An arginine at the end of a helix, directly after another arginine, stood out in this site on a cadherin domain of human protocadherin Fat 4. Strands and loops made up the rest of the surface.

Target sequence: NSTNYTFYFEEEQRAGSFVGKVSAVDKDFGPNGEVRYSFEMVQPDFELHAISGEITNTHQFDRESLMRRRGTAVFSFTVIATDQGIPQPLKDQATVHVYMKDINDNAPKF

Starting antibody Fv: VH: QVQLQESGPGLVKPSQTLSLTCSFSGFSLSTLLDTIGWIRQPSGKGLEWLAHILSDKEIDYNPSLKSRLTISKDTSKNQVSLKITSVTAADTAVYFCAHDADQSGIFDYWGQGTLVTVSS VL: DIQMTQSTSSLSASVGDRVTITCRASQSINGELNWYQQKPGKAVKLLIYYAKNLQSGVPSRFSGSGSGTDYTLTISSLQQEDFATYFCQQSWDFPPTFGQGTKLEIK

Co-folded model of the target and the binder:
Amino acid sequence: NSTNYTFYFEEEQRAGSFVGKVSAVDKDFGPNGEVRYSFEMVQPDFELHAISGEITNTHQFDRESLMRRRGTAVFSFTVIATDQGIPQPLKDQATVHVYMKDINDNAPKF
Amino acid sequence: QVQLQESGPGLVKPSQTLSLTCSFSGFSLSTLLDTIGWIRQPSGKGLEWLAHILSDKEIDYNPSLKSRLTISKDTSKNQVSLKITSVTAADTAVYFCAHDADQSGIFDYWGQGTLVTVSS
Amino acid sequence: DIQMTQSTSSLSASVGDRVTITCRASQSINGELNWYQQKPGKAVKLLIYYAKNLQSGVPSRFSGSGSGTDYTLTISSLQQEDFATYFCQQSWDFPPTFGQGTKLEIK
Repeated sequence: NSTNYTFYFEEEQRAGSFVGKVSAVDKDFGPNGEVRYSFEMVQPDFELHAISGEITNTHQFDRESLMRRRGTAVFSFTVIATDQGIPQPLKDQATVHVYMKDINDNAPKF
Repeated sequence: QVQLQESGPGLVKPSQTLSLTCSFSGFSLSTLLDTIGWIRQPSGKGLEWLAHILSDKEIDYNPSLKSRLTISKDTSKNQVSLKITSVTAADTAVYFCAHDADQSGIFDYWGQGTLVTVSS
Repeated sequence: DIQMTQSTSSLSASVGDRVTITCRASQSINGELNWYQQKPGKAVKLLIYYAKNLQSGVPSRFSGSGSGTDYTLTISSLQQEDFATYFCQQSWDFPPTFGQGTKLEIK
């Protein structure tokens, strides 16, 4: 229900961990509005479930490595929602930002 | 539908500042998604990435040239500018601006380029 | 910086030929290798991103492969419009860097 999504995702989570969910709803079209989700461009670091809109990681992320390699620990990309409407499918898009959180080590330190 | 076009001075004298403008359409820099980068190509040579801009606070420069480069944007005009100070003959090149749709370092649309010659 | 090497600077071929252009990175780039086509007087065109993904609007005769440090661009049946210079570029590590190009010329 948004055109801009921000998710916070802890680093070092195993592949298949939940990152966030996108949802497009067309209240004006009712039952014609079954929605399919896709990436605008291939995103190797994520999977997007076409029906549910759920996003998962494809591998463990290392925030320090991302900062070193890319200069940023944020993933940004476009997702497309396509309804199965009659007479023609309608599309909308949303921007997704995934901010990588450092794994929090709250163990006492001397 | 994404379109970019470079404009520049054509000829610049050594030690002066080279100023370039990229005019674009088909996307917005206000969404913190799309970036514009600058890439140059000296005659008969390879491509060299110079800089990119996402926002006023999200700018990166090629480390080898960083002290001489300034990139900025004017979102009201859909323009990005690049300045290169203290130019020499080594700065003679075709200059391109290019679009990156998701900050991945993949340049999916380019302008046609503008030649800048540094000559005394 | 990661250095990108295209060992062949110029390649001659005929329409209908299968052409392979190679690119080597100075270290592993985890498949983050992109291919571009450059023709005189025209904007540079993205062909392949992330080693093997065909950009929208690019003919299916173009394909990419490779992993680690070694990557290839293949044109399965060369057409007249394919005579151009081809560049590889890595997007794995900052800053982005390009190969010097391979010019594909008509035989």

Nothing was measured in a lab: the structures were predicted, and each effect was judged by computation. Residues are numbered sequentially along each chain, not by an antibody scheme.

In the starting model, light Tyr49, Tyr50 and Asn53 covered the target loop from Met41 to Pro44, while light Trp92 and Phe94 made backbone hydrogen bonds with target Arg69. Heavy CDR-H1 and CDR-H3 reached the strand carrying target Ser76 and Phe77.

Round 1 combined heavy Asp102Asn and light Asn53Arg. The aspartate had hydrogen-bonded to target Gln43 and leaned on Phe77, and the asparagine had rested on target Val42. The variant ranked lower. The antibody sat differently, with heavy Asn102 against target Gln43 and Pro44, and light Arg53 reaching target Glu47 and Thr58. A new salt bridge to Glu47 may have favored a poorer pose, though neither mutation was tested alone.

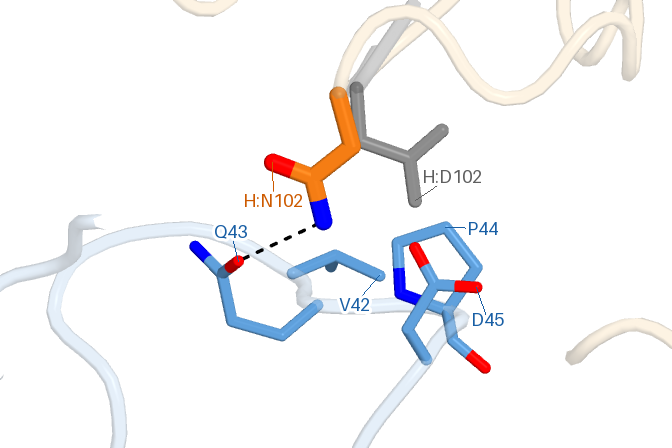
Heavy Asp102Asn near target Gln43 and Pro44, with the old binder overlaid on the new pose, the old side chain gray, the new one orange and target residues blue. Throughout, dashed lines are the polar contacts of just the one model drawn; only those that persist from model to model count as bonds in the text.

Round 2 tried heavy Leu33Asp and Asp34Val. The leucine had lain across target Ser76, Phe77 and Thr95, while the aspartate had no lasting partner. This was a predicted gain, and the variant became the parent sequence. The pose shifted: heavy Asp33 made backbone hydrogen bonds with target Asn4 and His97, heavy Thr31 did so with target Thr3 and Asn4, and heavy Leu54 met target His97. Heavy Val34 only grazed target Thr95, and heavy Asp102 lost its earlier partners. The pair probably let CDR-H1 settle along these polar residues.

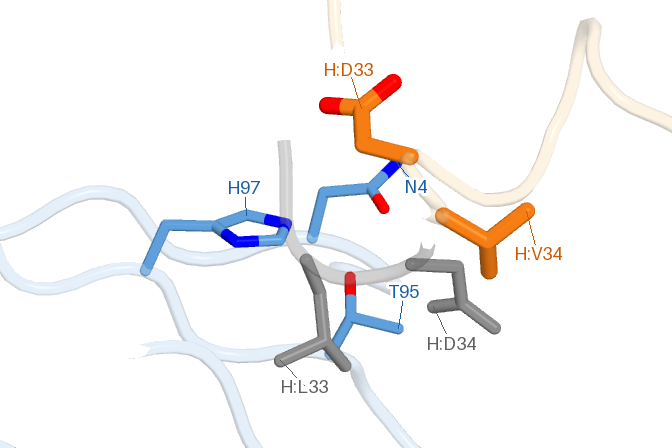
Heavy Leu33Asp and Asp34Val beside target Asn4, Thr95 and His97, with the old binder overlaid on the new pose.

In round 3, heavy Ser55Asn replaced a CDR-H2 residue with no consistent target contact. It ranked slightly higher and was kept. The asparagine hydrogen-bonded to target Tyr99, presumably because its amide spanned a gap too wide for serine.

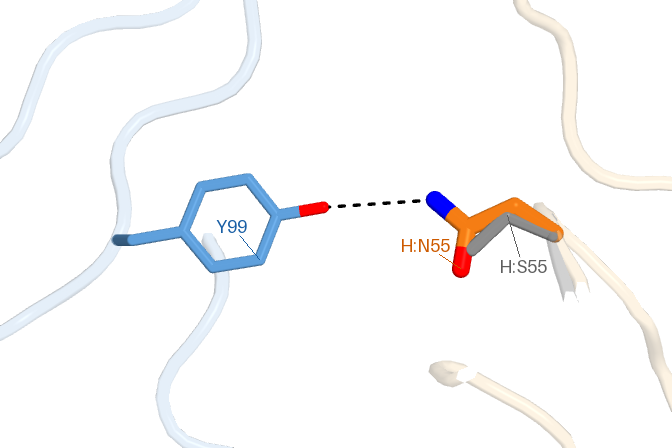
Heavy Ser55Asn next to target Tyr99.

Round 4 brought heavy Gln103Val together with light Asn53Tyr and Gln55Ile. Heavy Gln103 had hydrogen-bonded to target Ser76, light Asn53 had touched target Val42, and light Gln55 had brushed target Met41. The predicted effect was slightly positive, so all three entered the parent sequence. The valine lay against target Thr72, while the light positions kept their partners. Heavy Asp102 traded a backbone hydrogen bond with target Arg70 for a salt bridge. More hydrophobic surface beside Met41 and Val42 may have helped, but the contributions could not be separated.

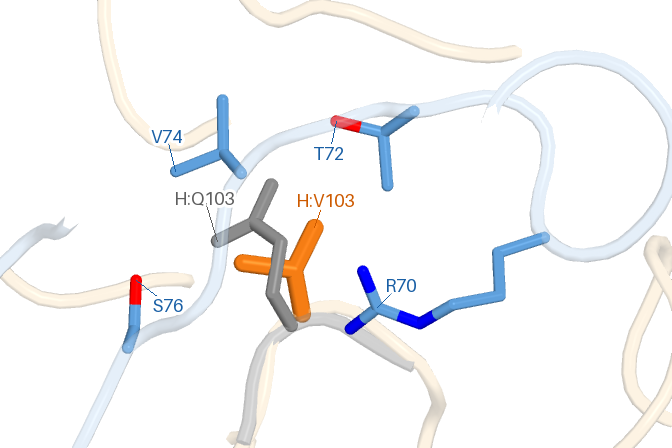
Heavy Gln103Val among target Arg70, Thr72, Val74 and Ser76.

Heavy Ala101Asn, heavy Val103Gln and light Glu32Gln made up round 5. The old residues had contacted target Met41, Thr72 and, faintly, Arg69, respectively. The set was predicted to be harmless but no better, and was not kept. Heavy Asn101 hydrogen-bonded to target Glu40 and heavy Gln103 regained target Ser76, while the salt bridge to Arg70 and contacts with target Thr3 disappeared. Gains and losses plausibly cancelled.

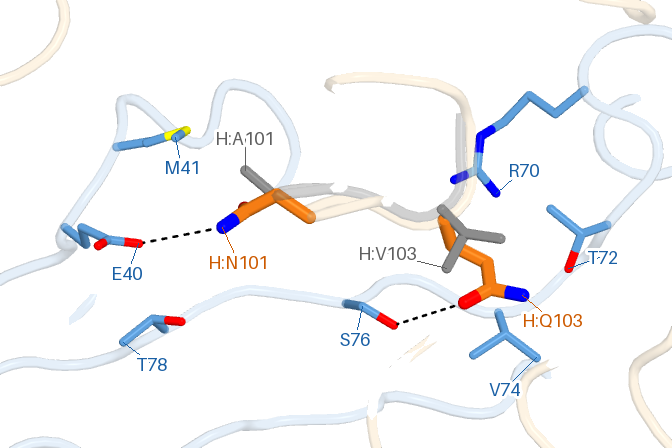
Heavy Val103Gln and Ala101Asn with target Glu40, Met41, Thr72, Val74 and Ser76.

Round 6 changed CDR-H3 through heavy Val103Ile, Ile106Met and Asp108Phe. The valine had sat on target Thr72, the isoleucine had skimmed target Met41, and the aspartate had lain near the like-charged target Glu40. A large predicted loss followed. In a different pose, the new residues met target Arg70, Pro44 and Val42, respectively. The added bulk may have been incompatible with the parent's fit, outweighing any relief of charge repulsion.

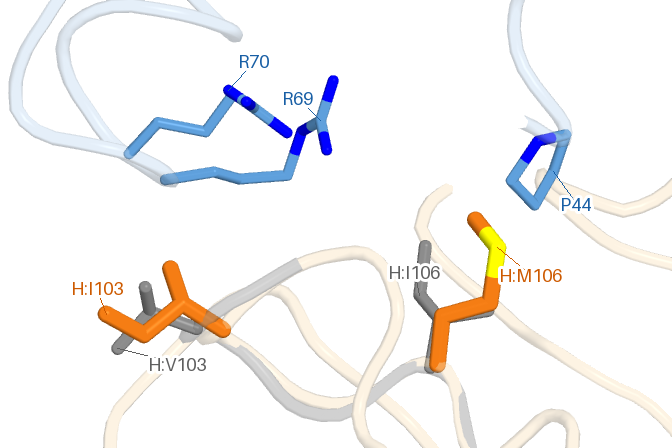
Heavy Val103Ile and Ile106Met with target Pro44, Arg69 and Arg70, with the old binder overlaid on the new pose.

Round 7 tested light Tyr49Trp. This framework tyrosine had covered target Met41 and Val42 and hydrogen-bonded to the Val42 backbone. The mutation underperformed in silico. Tryptophan retained only Met41, and although light Tyr50 picked up Val42, the missing hydroxyl bond was a likely cost.

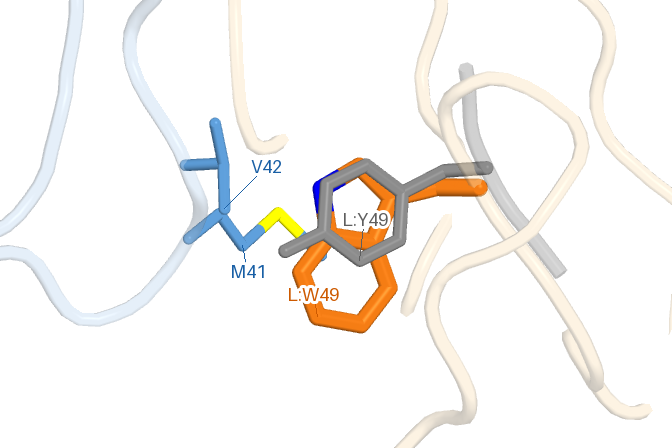
Light Tyr49Trp beside target Met41 and Val42.

In round 8, heavy Glu58Trp replaced a residue that had hydrogen-bonded to target Thr72 and touched Val74. It was predicted to be harmful. The indole spread over target Thr72, Val74 and Tyr99 without the hydrogen bond, suggesting that broader packing could not replace a polar partner for the threonine.

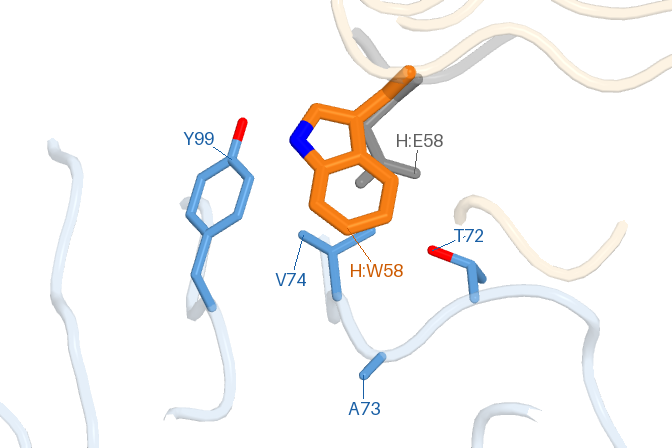
Heavy Glu58Trp with target Thr72, Val74 and Tyr99.

Round 9 introduced heavy Ser104Glu where the serine had only just reached target Arg70. The ranking hardly moved, and the parent sequence stayed. The glutamate formed a salt bridge with Arg70 as heavy Asp102 lost its own, so one acid apparently substituted for the other.

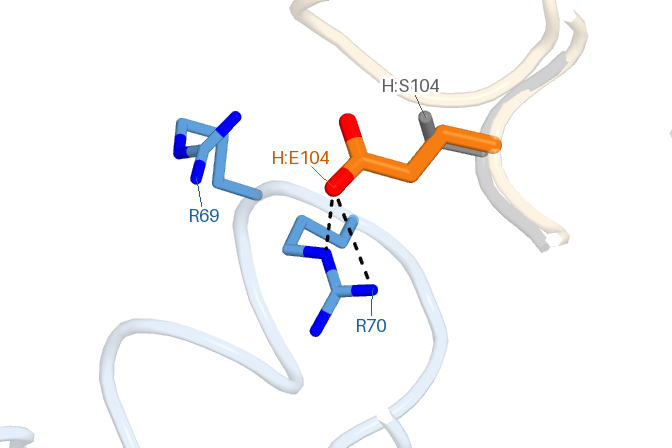
Heavy Ser104Glu near target Arg69 and Arg70.

Round 10 paired heavy Leu32Ser with Asp33Phe. The leucine had rested on target Thr3, and the aspartate had made backbone hydrogen bonds with target Asn4, Thr95 and His97. The predicted effect was negative. Heavy Phe33 lay over target Thr3, Asn4 and Thr95 but kept only the Thr95 bond, and heavy Ser32 made little contact. The ring probably disturbed the loop's alignment with His97.

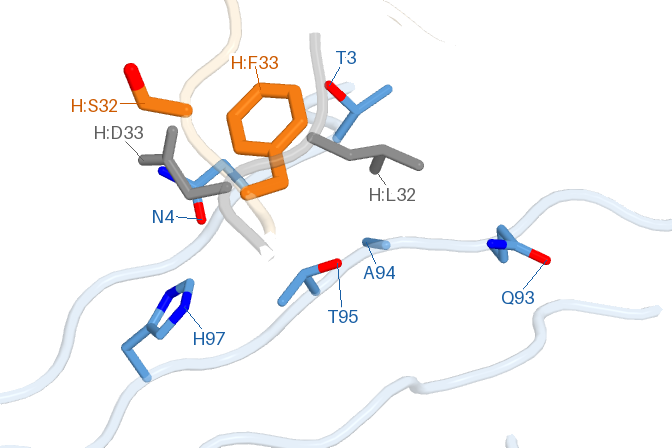
Heavy Asp33Phe and Leu32Ser with target Thr3, Asn4, Thr95 and His97.

Heavy Ser104Tyr and light Glu32Ser came in round 11, at positions that had grazed target Arg70 and Arg69, respectively. The pair ranked slightly lower. The tyrosine contacted target Arg70 and hydrogen-bonded to the backbone of target Thr72 and Val74, while the serine found no regular partner. Losses nearby, including the salt bridge from heavy Asp102, may have offset the tyrosine's contacts.

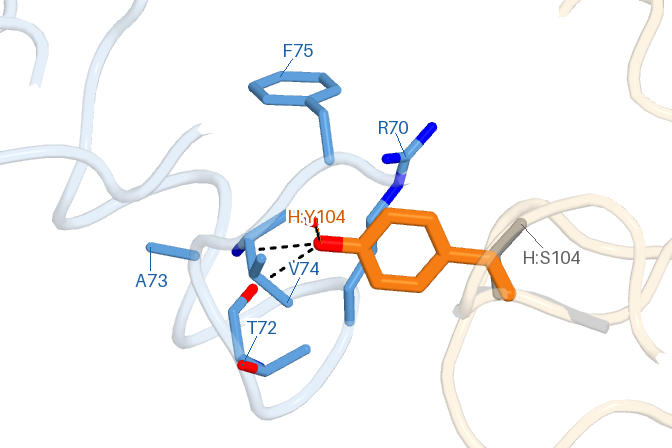
Heavy Ser104Tyr among target Arg70, Thr72 and Val74.

Round 12 combined heavy Leu32Ser, heavy Asp60Asn and light Phe94Leu. The leucine had touched target Thr3, the aspartate had skimmed target Gly71, and the phenylalanine had covered target Arg70 and Gly71 while bonding backbone to backbone with Arg69. A slight predicted gain made this the parent sequence. Heavy Asn60 now lay against Gly71 and hydrogen-bonded to its backbone, light Leu94 kept the Arg69 bond, and heavy Asp33 let go of target Asn4. Heavy Ser32 made only glancing contacts. Asparagine can donate a hydrogen bond where aspartate cannot, a plausible but unisolated explanation.

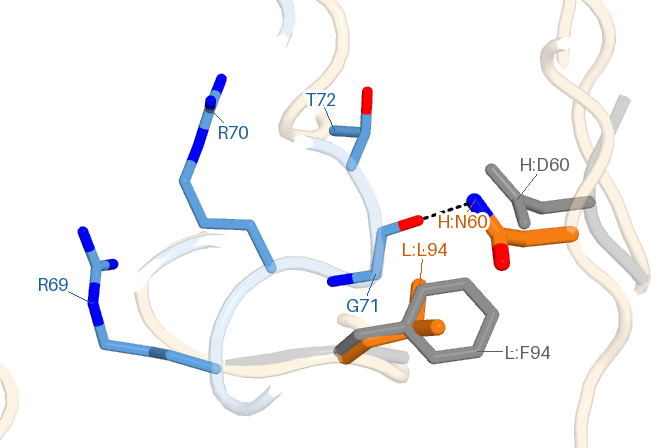
Light Phe94Leu and heavy Asp60Asn with target Arg69, Arg70 and Gly71.

Round 13 made the reversion light Leu94Phe, where leucine had touched target Arg70 and bonded to the Arg69 backbone. The predicted effect was neutral, and leucine stayed. Phenylalanine kept those contacts and took over packing against target Gly71 from heavy Asn60. Either side chain seemed adequate, which pointed to the heavy mutations as the source of the previous gain.

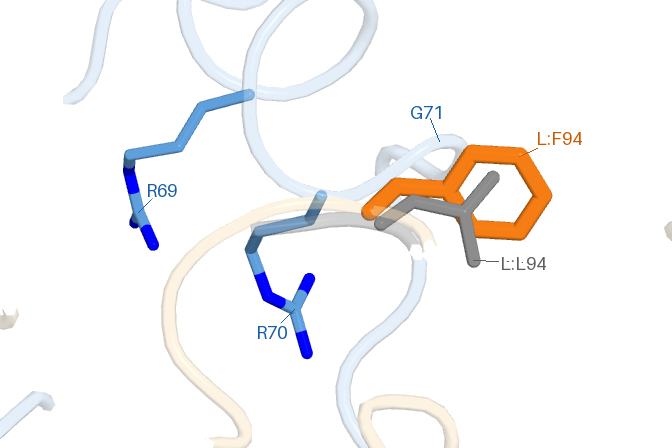
Light Leu94Phe beside target Arg69, Arg70 and Gly71.

Round 14 joined heavy Asp102Glu and Val103Gly to light Leu94Phe. The aspartate had paired with target Arg70 and bonded to the Ser76 backbone, the valine had covered target Thr72 and Val74, and the leucine had contacted target Arg69 and Arg70. This variant underperformed in silico. Heavy Glu102 bonded to target Gln43 instead, heavy Gly103 gave up most of the packing, and light Phe94 behaved as before. Since the reversion alone was neutral, the CDR-H3 pair was probably responsible.

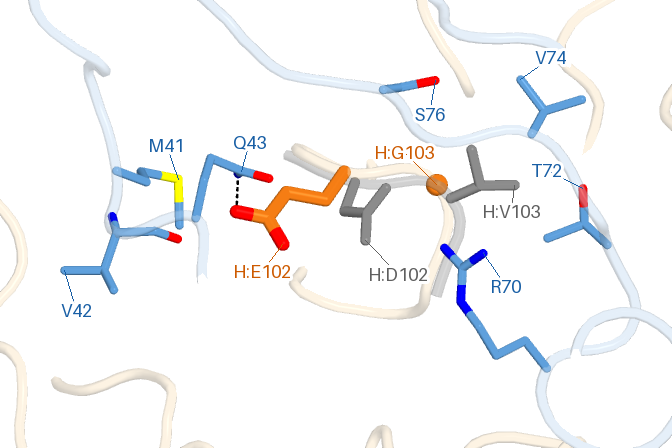
Heavy Asp102Glu and Val103Gly with target Gln43, Arg70, Thr72, Val74 and Ser76.

The best design was that of round 12, which also carried the mutations of rounds 2, 3 and 4. It ranked far higher than the start, with a confidently predicted interface.

Final sequence: VH: QVQLQESGPGLVKPSQTLSLTCSFSGFSLSTSDVTIGWIRQPSGKGLEWLAHILNDKEINYNPSLKSRLTISKDTSKNQVSLKITSVTAADTAVYFCAHDADVSGIFDYWGQGTLVTVSS VL: DIQMTQSTSSLSASVGDRVTITCRASQSINGELNWYQQKPGKAVKLLIYYAKYLISGVPSRFSGSGSGTDYTLTISSLQQEDFATYFCQQSWDLPPTFGQGTKLEIK

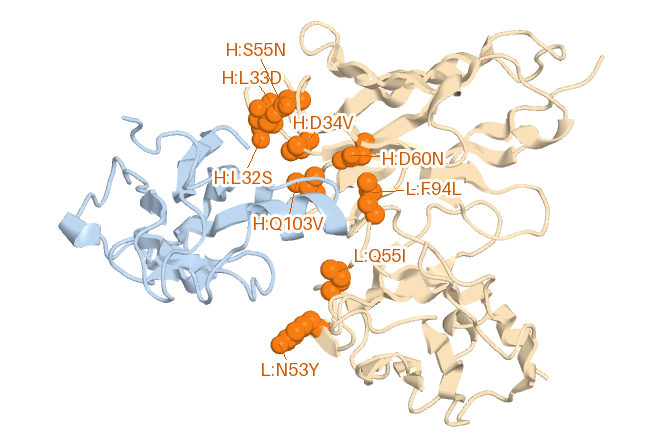
The final complex, with the target pale blue, the binder pale orange and side chains that differ from the start as orange spheres.

The predictions favored compact polar residues on the heavy chain: Asp33 at target His97, Asn55 at Tyr99, Glu58 at Thr72 and Asn60 at Gly71. In CDR-H3 they favored Asp102 near target Arg70, although its salt bridge could be traded away, and valine or glutamine at position 103 over target Thr72 and Val74. On the light chain, they favored Tyr49 bonded to the target Val42 backbone, with Tyr50, Tyr53 and Ile55 covering that loop, and Trp92 plus leucine or phenylalanine at 94 holding target Arg69. They disfavored tryptophan at light 49 or heavy 58 and, within combinations, phenylalanine at heavy 33, arginine at light 53, replacement of heavy Asp102, glycine at heavy 103 and a bulkier, more hydrophobic CDR-H3.